Shaping a minibinder for a pyridoxamine 5'-phosphate oxidase domain protein

The target is a pyridoxamine 5'-phosphate oxidase N-terminal domain-containing protein from a Deltaproteobacteria bacterium, and the binder is a helical protein of 85 residues. Every structure and binding effect described here is computed, not measured.

Target sequence: MVKLTQEMKDLVGRAEVAKVLATINPDGTPNVGPKMSTHVLDDGSLAYAEVTAKHHYENVKRDPRVAIAVVDWAGRAGFRFIGEAEIHESGELYDLEASRLPPEWKPRAAVRVKVSEVHSLSGPQAGERIL

Starting binder: MSSEEEEERKERLKERLRKLFLEYFERIEKLSDSDDPAEIVLWMFLRILREFEGNGEEKAEKRAKEFREWAEEVLRELEEERRRR

In silico complex, binder last:
Amino acid sequence: MVKLTQEMKDLVGRAEVAKVLATINPDGTPNVGPKMSTHVLDDGSLAYAEVTAKHHYENVKRDPRVAIAVVDWAGRAGFRFIGEAEIHESGELYDLEASRLPPEWKPRAAVRVKVSEVHSLSGPQAGERIL
Amino acid sequence: MSSEEEEERKERLKERLRKLFLEYFERIEKLSDSDDPAEIVLWMFLRILREFEGNGEEKAEKRAKEFREWAEEVLRELEEERRRR
């Protein structure tokens, strides 16, 4: 696992900044869409709630490889996080993710993403792997 | 208005917002084959709730009205798609 910088953590922590998850479909094509509950879990991982539990959830169960893009157009900052997903259907991570949702709502799962690479999406290093 | 009365009013408004978003989330999620429409509802709710907690109640109510209009349009479109199948 990599060690996320404070700049990366700050950007992910901004609620208004889009967080887009990419997962692998059965035919190998990418499934890409918003996962706005995405947040920093610790120095080496992100987490999100699987509330809808449709294509992304099924994809990750089959193939844990994921990417998360976080881009702030106005601030000209962005990162792509590459990692592997861990599905948690109960326990401390599940309880944490459920606590971040409306009280009547129970997610299907909590997902931890163990980050292995970070790429810049802005500035002079745009497109480069920076961790 | 006392500090306690203001806090109770804010809690009642927050509860009304929460119920609004839960209703639309459930309706949209049931009609959609995709993660995306309901994930957008969740994002809008979290963002509006943050504005409400920051003492931007009028701004949050305006965005909630805009959300309701958007959500009704999404539901209309999802229902039309189902009729065409």

The site is mostly loops, including target residues R14 to A18, K35 to S37, V51 to K54 and P102 to W105. Short stretches of strand and the helical H55 and H56 complete it.

Problem. How does the starting design fare with S2→L/S34→D/W43→S, two loop edits and one in helix 2?

Solution. Predicted binding is about unchanged, and the edits are dropped. Position 2 stays clear of the target, D34 gains a hydrogen bond to target H55, and S43 touches target M36 as the tryptophan did. Gains and losses may cancel.

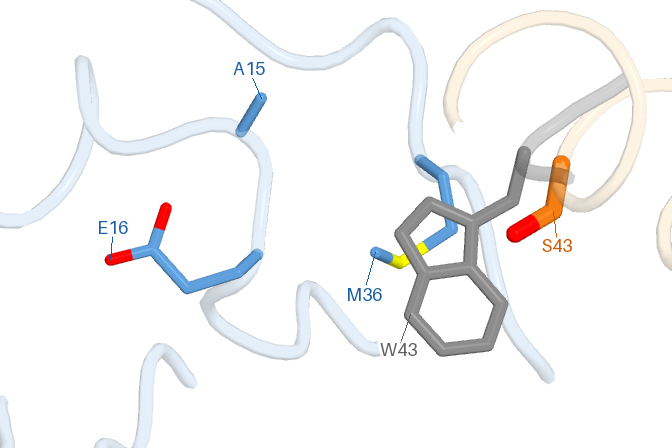
W43→S with target A15, E16 and M36; in the close-ups the old side chain is gray, the new one orange and the target's residues blue. Each close-up shows one of several predicted models, with close polar atoms joined by dashes; a bond that most other predictions lack is treated as absent in the text.

Problem. What does E39→D do in helix 2?

Solution. The candidate is predicted to bind worse. E39 lies against target K35 and forms a salt bridge with it. Aspartate keeps the charge but is a carbon shorter, which may suit the site less well, though no reliable pose emerges to check this.

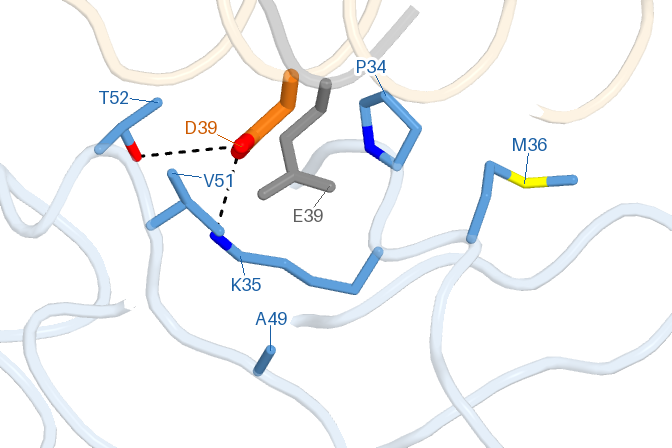
E39→D with target P34, K35, M36, V51 and T52.

Problem. What happens next door with A38→K?

Solution. This is expected to be a weaker binder. A38 only grazes target T52, and a long, charged lysine may crowd that spot, but its placement is uncertain.

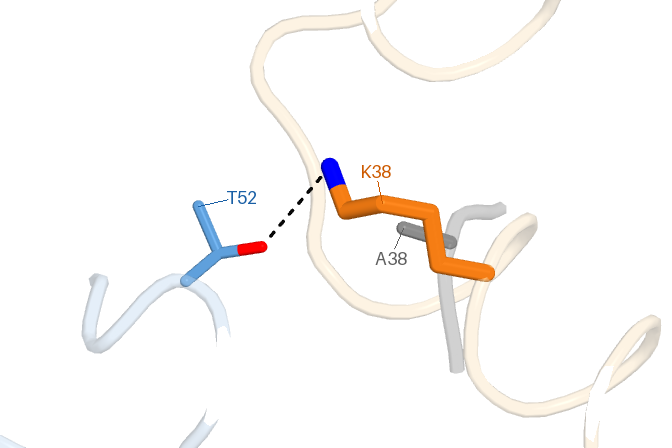
A38→K with target T52.

Problem. How does the charge reversal R18→E in helix 1 fare?

Solution. It scores level with the starting design, which stays. R18 rests on target P102 and P103 and pairs with E104, while glutamate keeps only P102. That salt bridge therefore seems dispensable here.

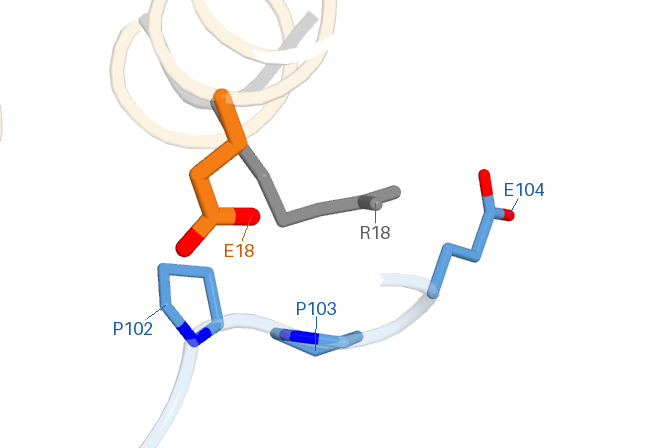
R18→E with target P102, P103 and E104.

Problem. What follows from F25→Y, which adds a hydroxyl in helix 1?

Solution. The candidate is predicted to bind more tightly and becomes the best design so far. The ring stays on target W105 but leaves V51 in this model. Binder W43 gains a hydrogen bond to target E16's backbone and contact with A18, while binder L46 reaches E16. The hydroxyl has no evident partner, so the benefit may come from how the binder settles.

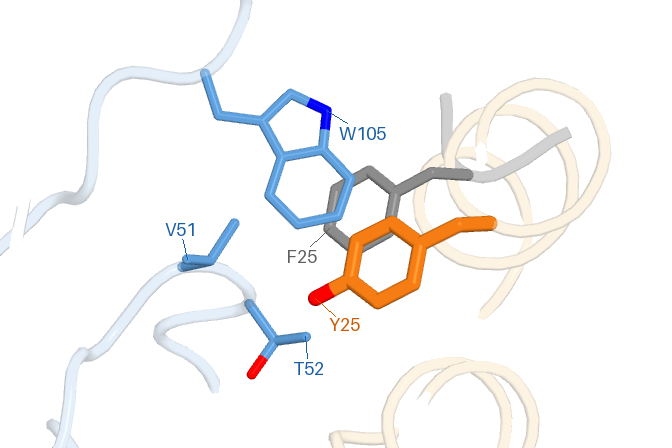
F25→Y with target V51, T52 and W105.

Problem. With Y25 in place, how does F45→W in helix 2 compare?

Solution. It scores below the best design so far. F45 has no lasting target contact in that design, whereas tryptophan reaches target P102 and W105. However, binder L46 loses target E16 and M36, so the larger ring may gain one patch at another's expense.

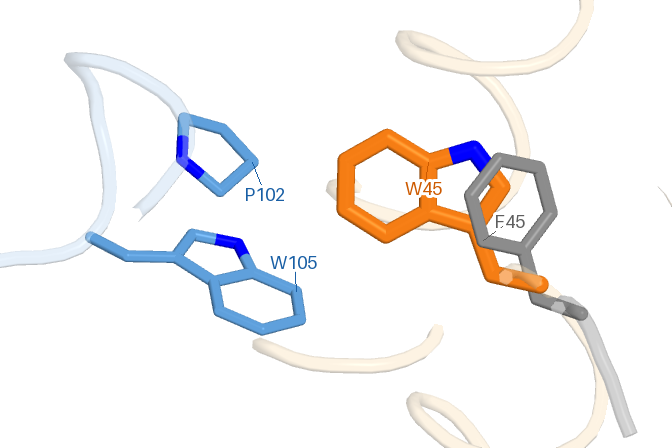
F45→W with target P102 and W105.

Problem. What is the effect of I40→T in helix 2?

Solution. Predicted binding is far weaker, with no dependable pose. I40 only brushes target P34, too little to explain the drop. The more polar threonine may disturb the binder's own packing.

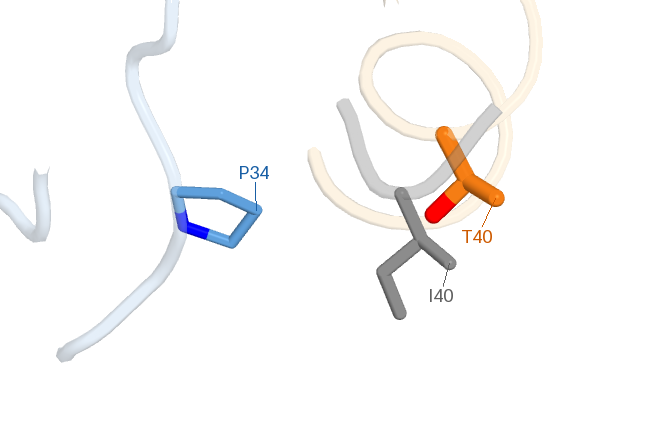
I40→T with target P34.

Problem. Where does E53→D, farther along helix 2, leave the design?

Solution. It is predicted to bind much worse. Neither side chain holds a target contact, yet the interface shifts: binder L22, E29 and L42 lose target P102, T52 and M36, respectively, as other contacts form. Aspartate favors helices less than glutamate does, so the effect may be indirect.

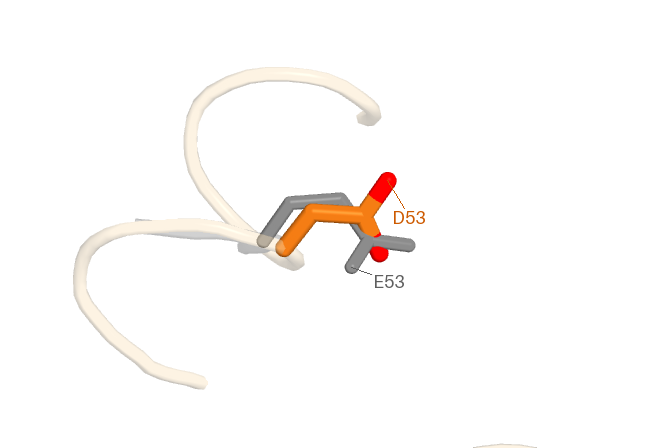
E53→D, with the old binder laid onto the new pose and no target residue near enough to draw.

Problem. What does the same substitution do in helix 1, as E29→D?

Solution. This candidate is expected to be a stronger binder and is carried forward. Both acids touch target T52 and hold K54 through a salt bridge and a backbone hydrogen bond. The unchanged contacts do not explain the gain, though a shorter side chain may have less flexibility to lose on binding.

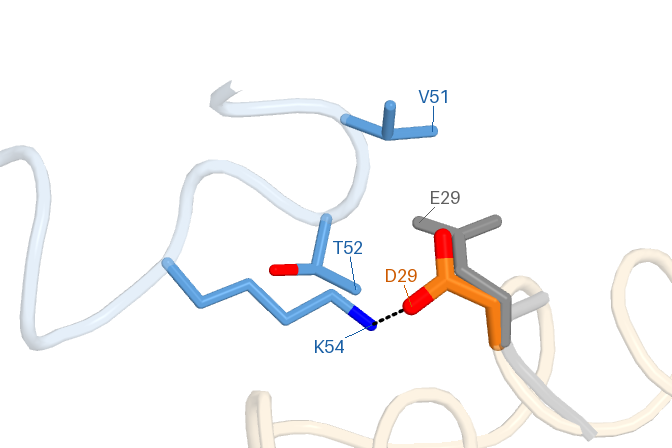
E29→D with target V51, T52 and K54.

Problem. How does the design with Y25 and D29 respond to L22→V/S34→D/F45→W?

Solution. It is predicted to bind better, and all three edits are kept. V22 retains leucine's contacts with target P102 and W105. D34 hydrogen-bonds to target H55, where serine only skimmed K54, and binder R18 pairs with E104 again. W45 makes no lasting target contact. The smaller valine may make room for a tryptophan that was unfavorable alone, but no single edit can be credited.

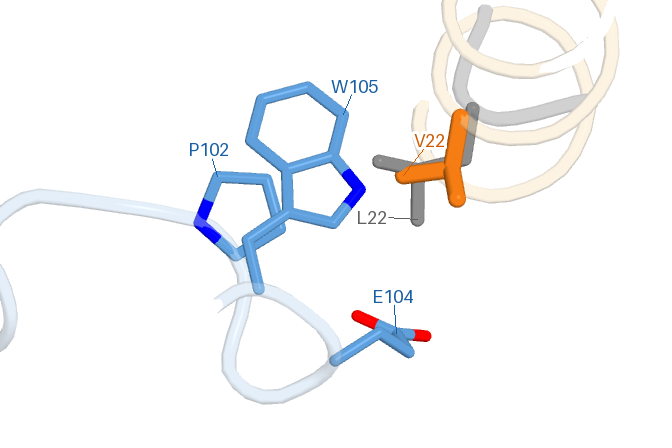
L22→V with target P102, E104 and W105.

Problem. What comes of R18→W/D29→K/L42→I, spread over both helices?

Solution. The candidate scores far below the best design so far and yields no trustworthy pose. The replaced residues paired with target E104, paired with K54 and rested on M36, respectively. This candidate cannot separate their effects.

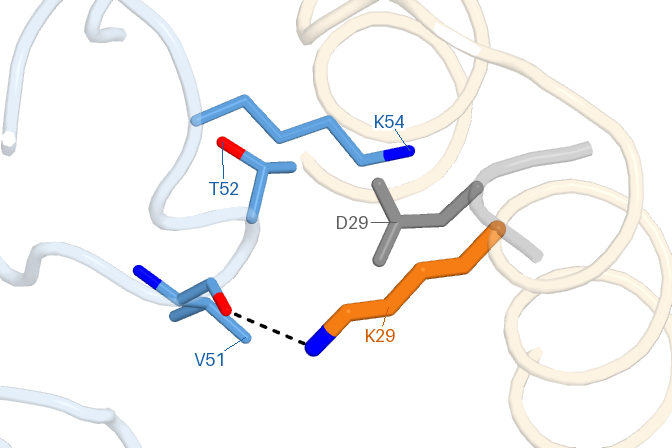
D29→K with target V51, T52 and K54.

Problem. What does D29→K do alone?

Solution. It is predicted to bind far more weakly. Lysine gives up aspartate's salt bridge, backbone hydrogen bond and T52 contact, and hardly meets target K54, probably because the like charges repel. Binder F21 and E26 also lose their packing and hydrogen bond, respectively, with target W105.

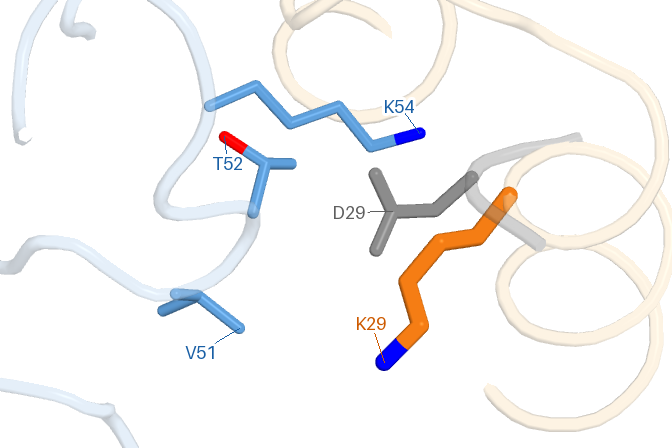
D29→K with target V51, T52 and K54.

Problem. How does R18→W/D29→K/L46→F compare?

Solution. A much weaker binder is expected. W18 trades the salt bridge with target E104 for contact with P102 and P103. K29 hydrogen-bonds to target V51's backbone instead of holding K54, and F46 keeps M36 but loses A15 and E16. Given its effect alone, D29→K could account for the drop.

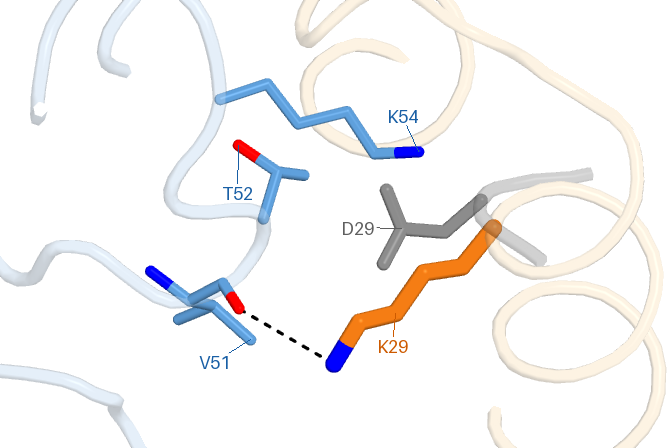
D29→K with target V51, T52 and K54.

Problem. What is the result of R47→S in helix 2?

Solution. The candidate is predicted to bind worse. Both side chains sit at the fringe of target E16, so direct contacts offer no explanation. Serine may forfeit a longer-range attraction to that acid or support the helix less well.

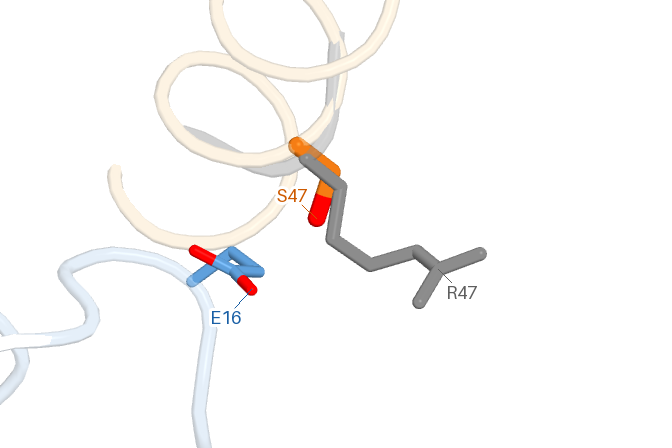
R47→S with target E16.

Problem. And R47→K?

Solution. Predicted binding hardly changes, and arginine stays. Lysine is just as marginal to target E16. Taken with the serine result, this suggests that a long, positive side chain is useful here.

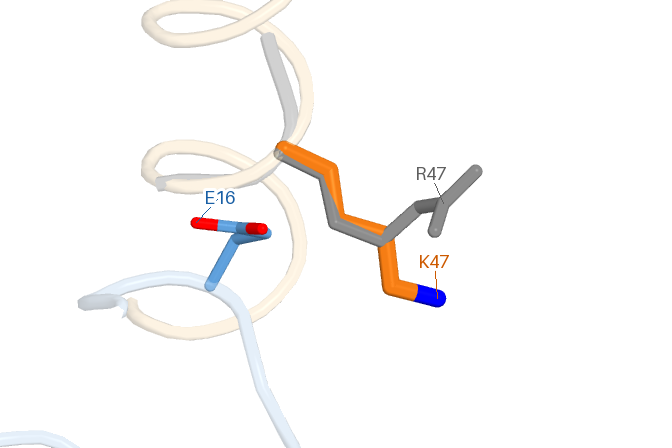
R47→K with target E16.

Problem. What does L42→I in helix 2 do by itself?

Solution. It is expected to be a far weaker binder. Leucine lies on target M36, whereas isoleucine meets V51 and W105. Binder E26 loses its hydrogen bond to W105, D29 leaves T52 and E39 leaves P34. Branching nearer the backbone appears to change the fit despite the identical size.

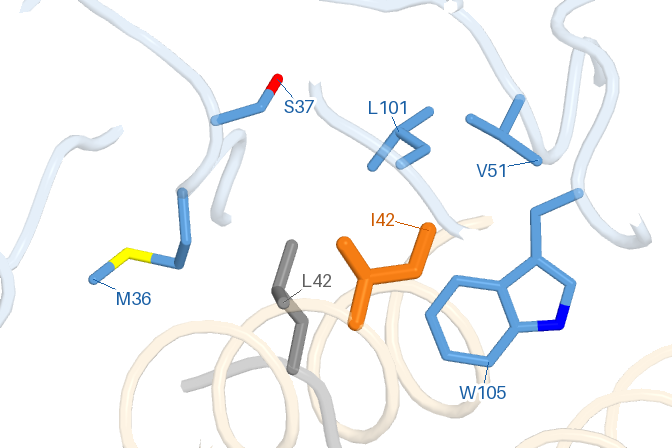
L42→I with target M36, S37, V51 and W105.

Problem. How does E26→I/E39→D/L46→F, across both helices, turn out?

Solution. Much worse binding is predicted. I26 cannot make glutamate's hydrogen bond to target W105 and scarcely touches it. D39 keeps the K35 salt bridge but loses a hydrogen bond to target M36's backbone, and F46 loses E16. E39→D was unfavorable alone earlier, but each edit may contribute.

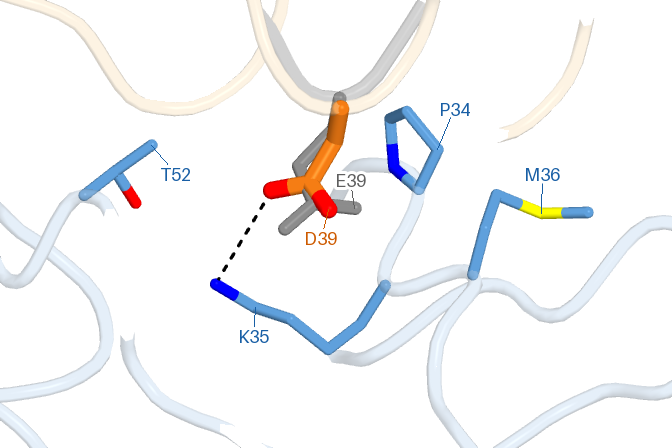
E39→D with target P34, K35, M36 and T52.

The best design overall carries L22→V/F25→Y/E29→D/S34→D/F45→W. It is predicted to bind far better than the starting design, and its interface is modelled with confidence.

Final binder: MSSEEEEERKERLKERLRKLFVEYYERIDKLSDDDDPAEIVLWMWLRILREFEGNGEEKAEKRAKEFREWAEEVLRELEEERRRR

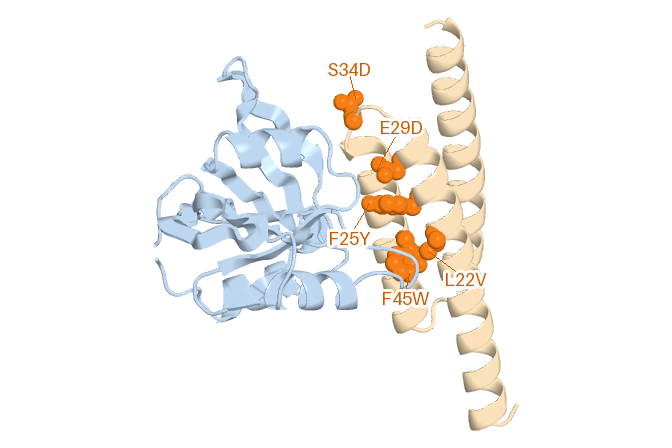
The whole final complex, with the target pale blue, the binder pale orange and side chains that differ from the start as orange spheres.

The predictions favor a binder that surrounds target W105 with nonpolar and aromatic side chains, here F21, V22 and Y25, and offers it a hydrogen bond from E26. Around target T52 to H56 they favor short acids: D29 pairs with K54, D34 bonds to H55, and the never-edited D35 bonds to T52 and the backbone of K54 to H56. The longer E39 suits target K35 and the M36 backbone. Binder L42, W43 and L46 cover M36, the latter two also reaching E16, which pairs with binder R50.

The predictions also favor keeping I40, E53 and a long, positive residue at 47, although these make little or no target contact. They argue against lysine at 29 or 38, aspartate at 39, isoleucine at 42, and tryptophan at 45 without its accompanying edits.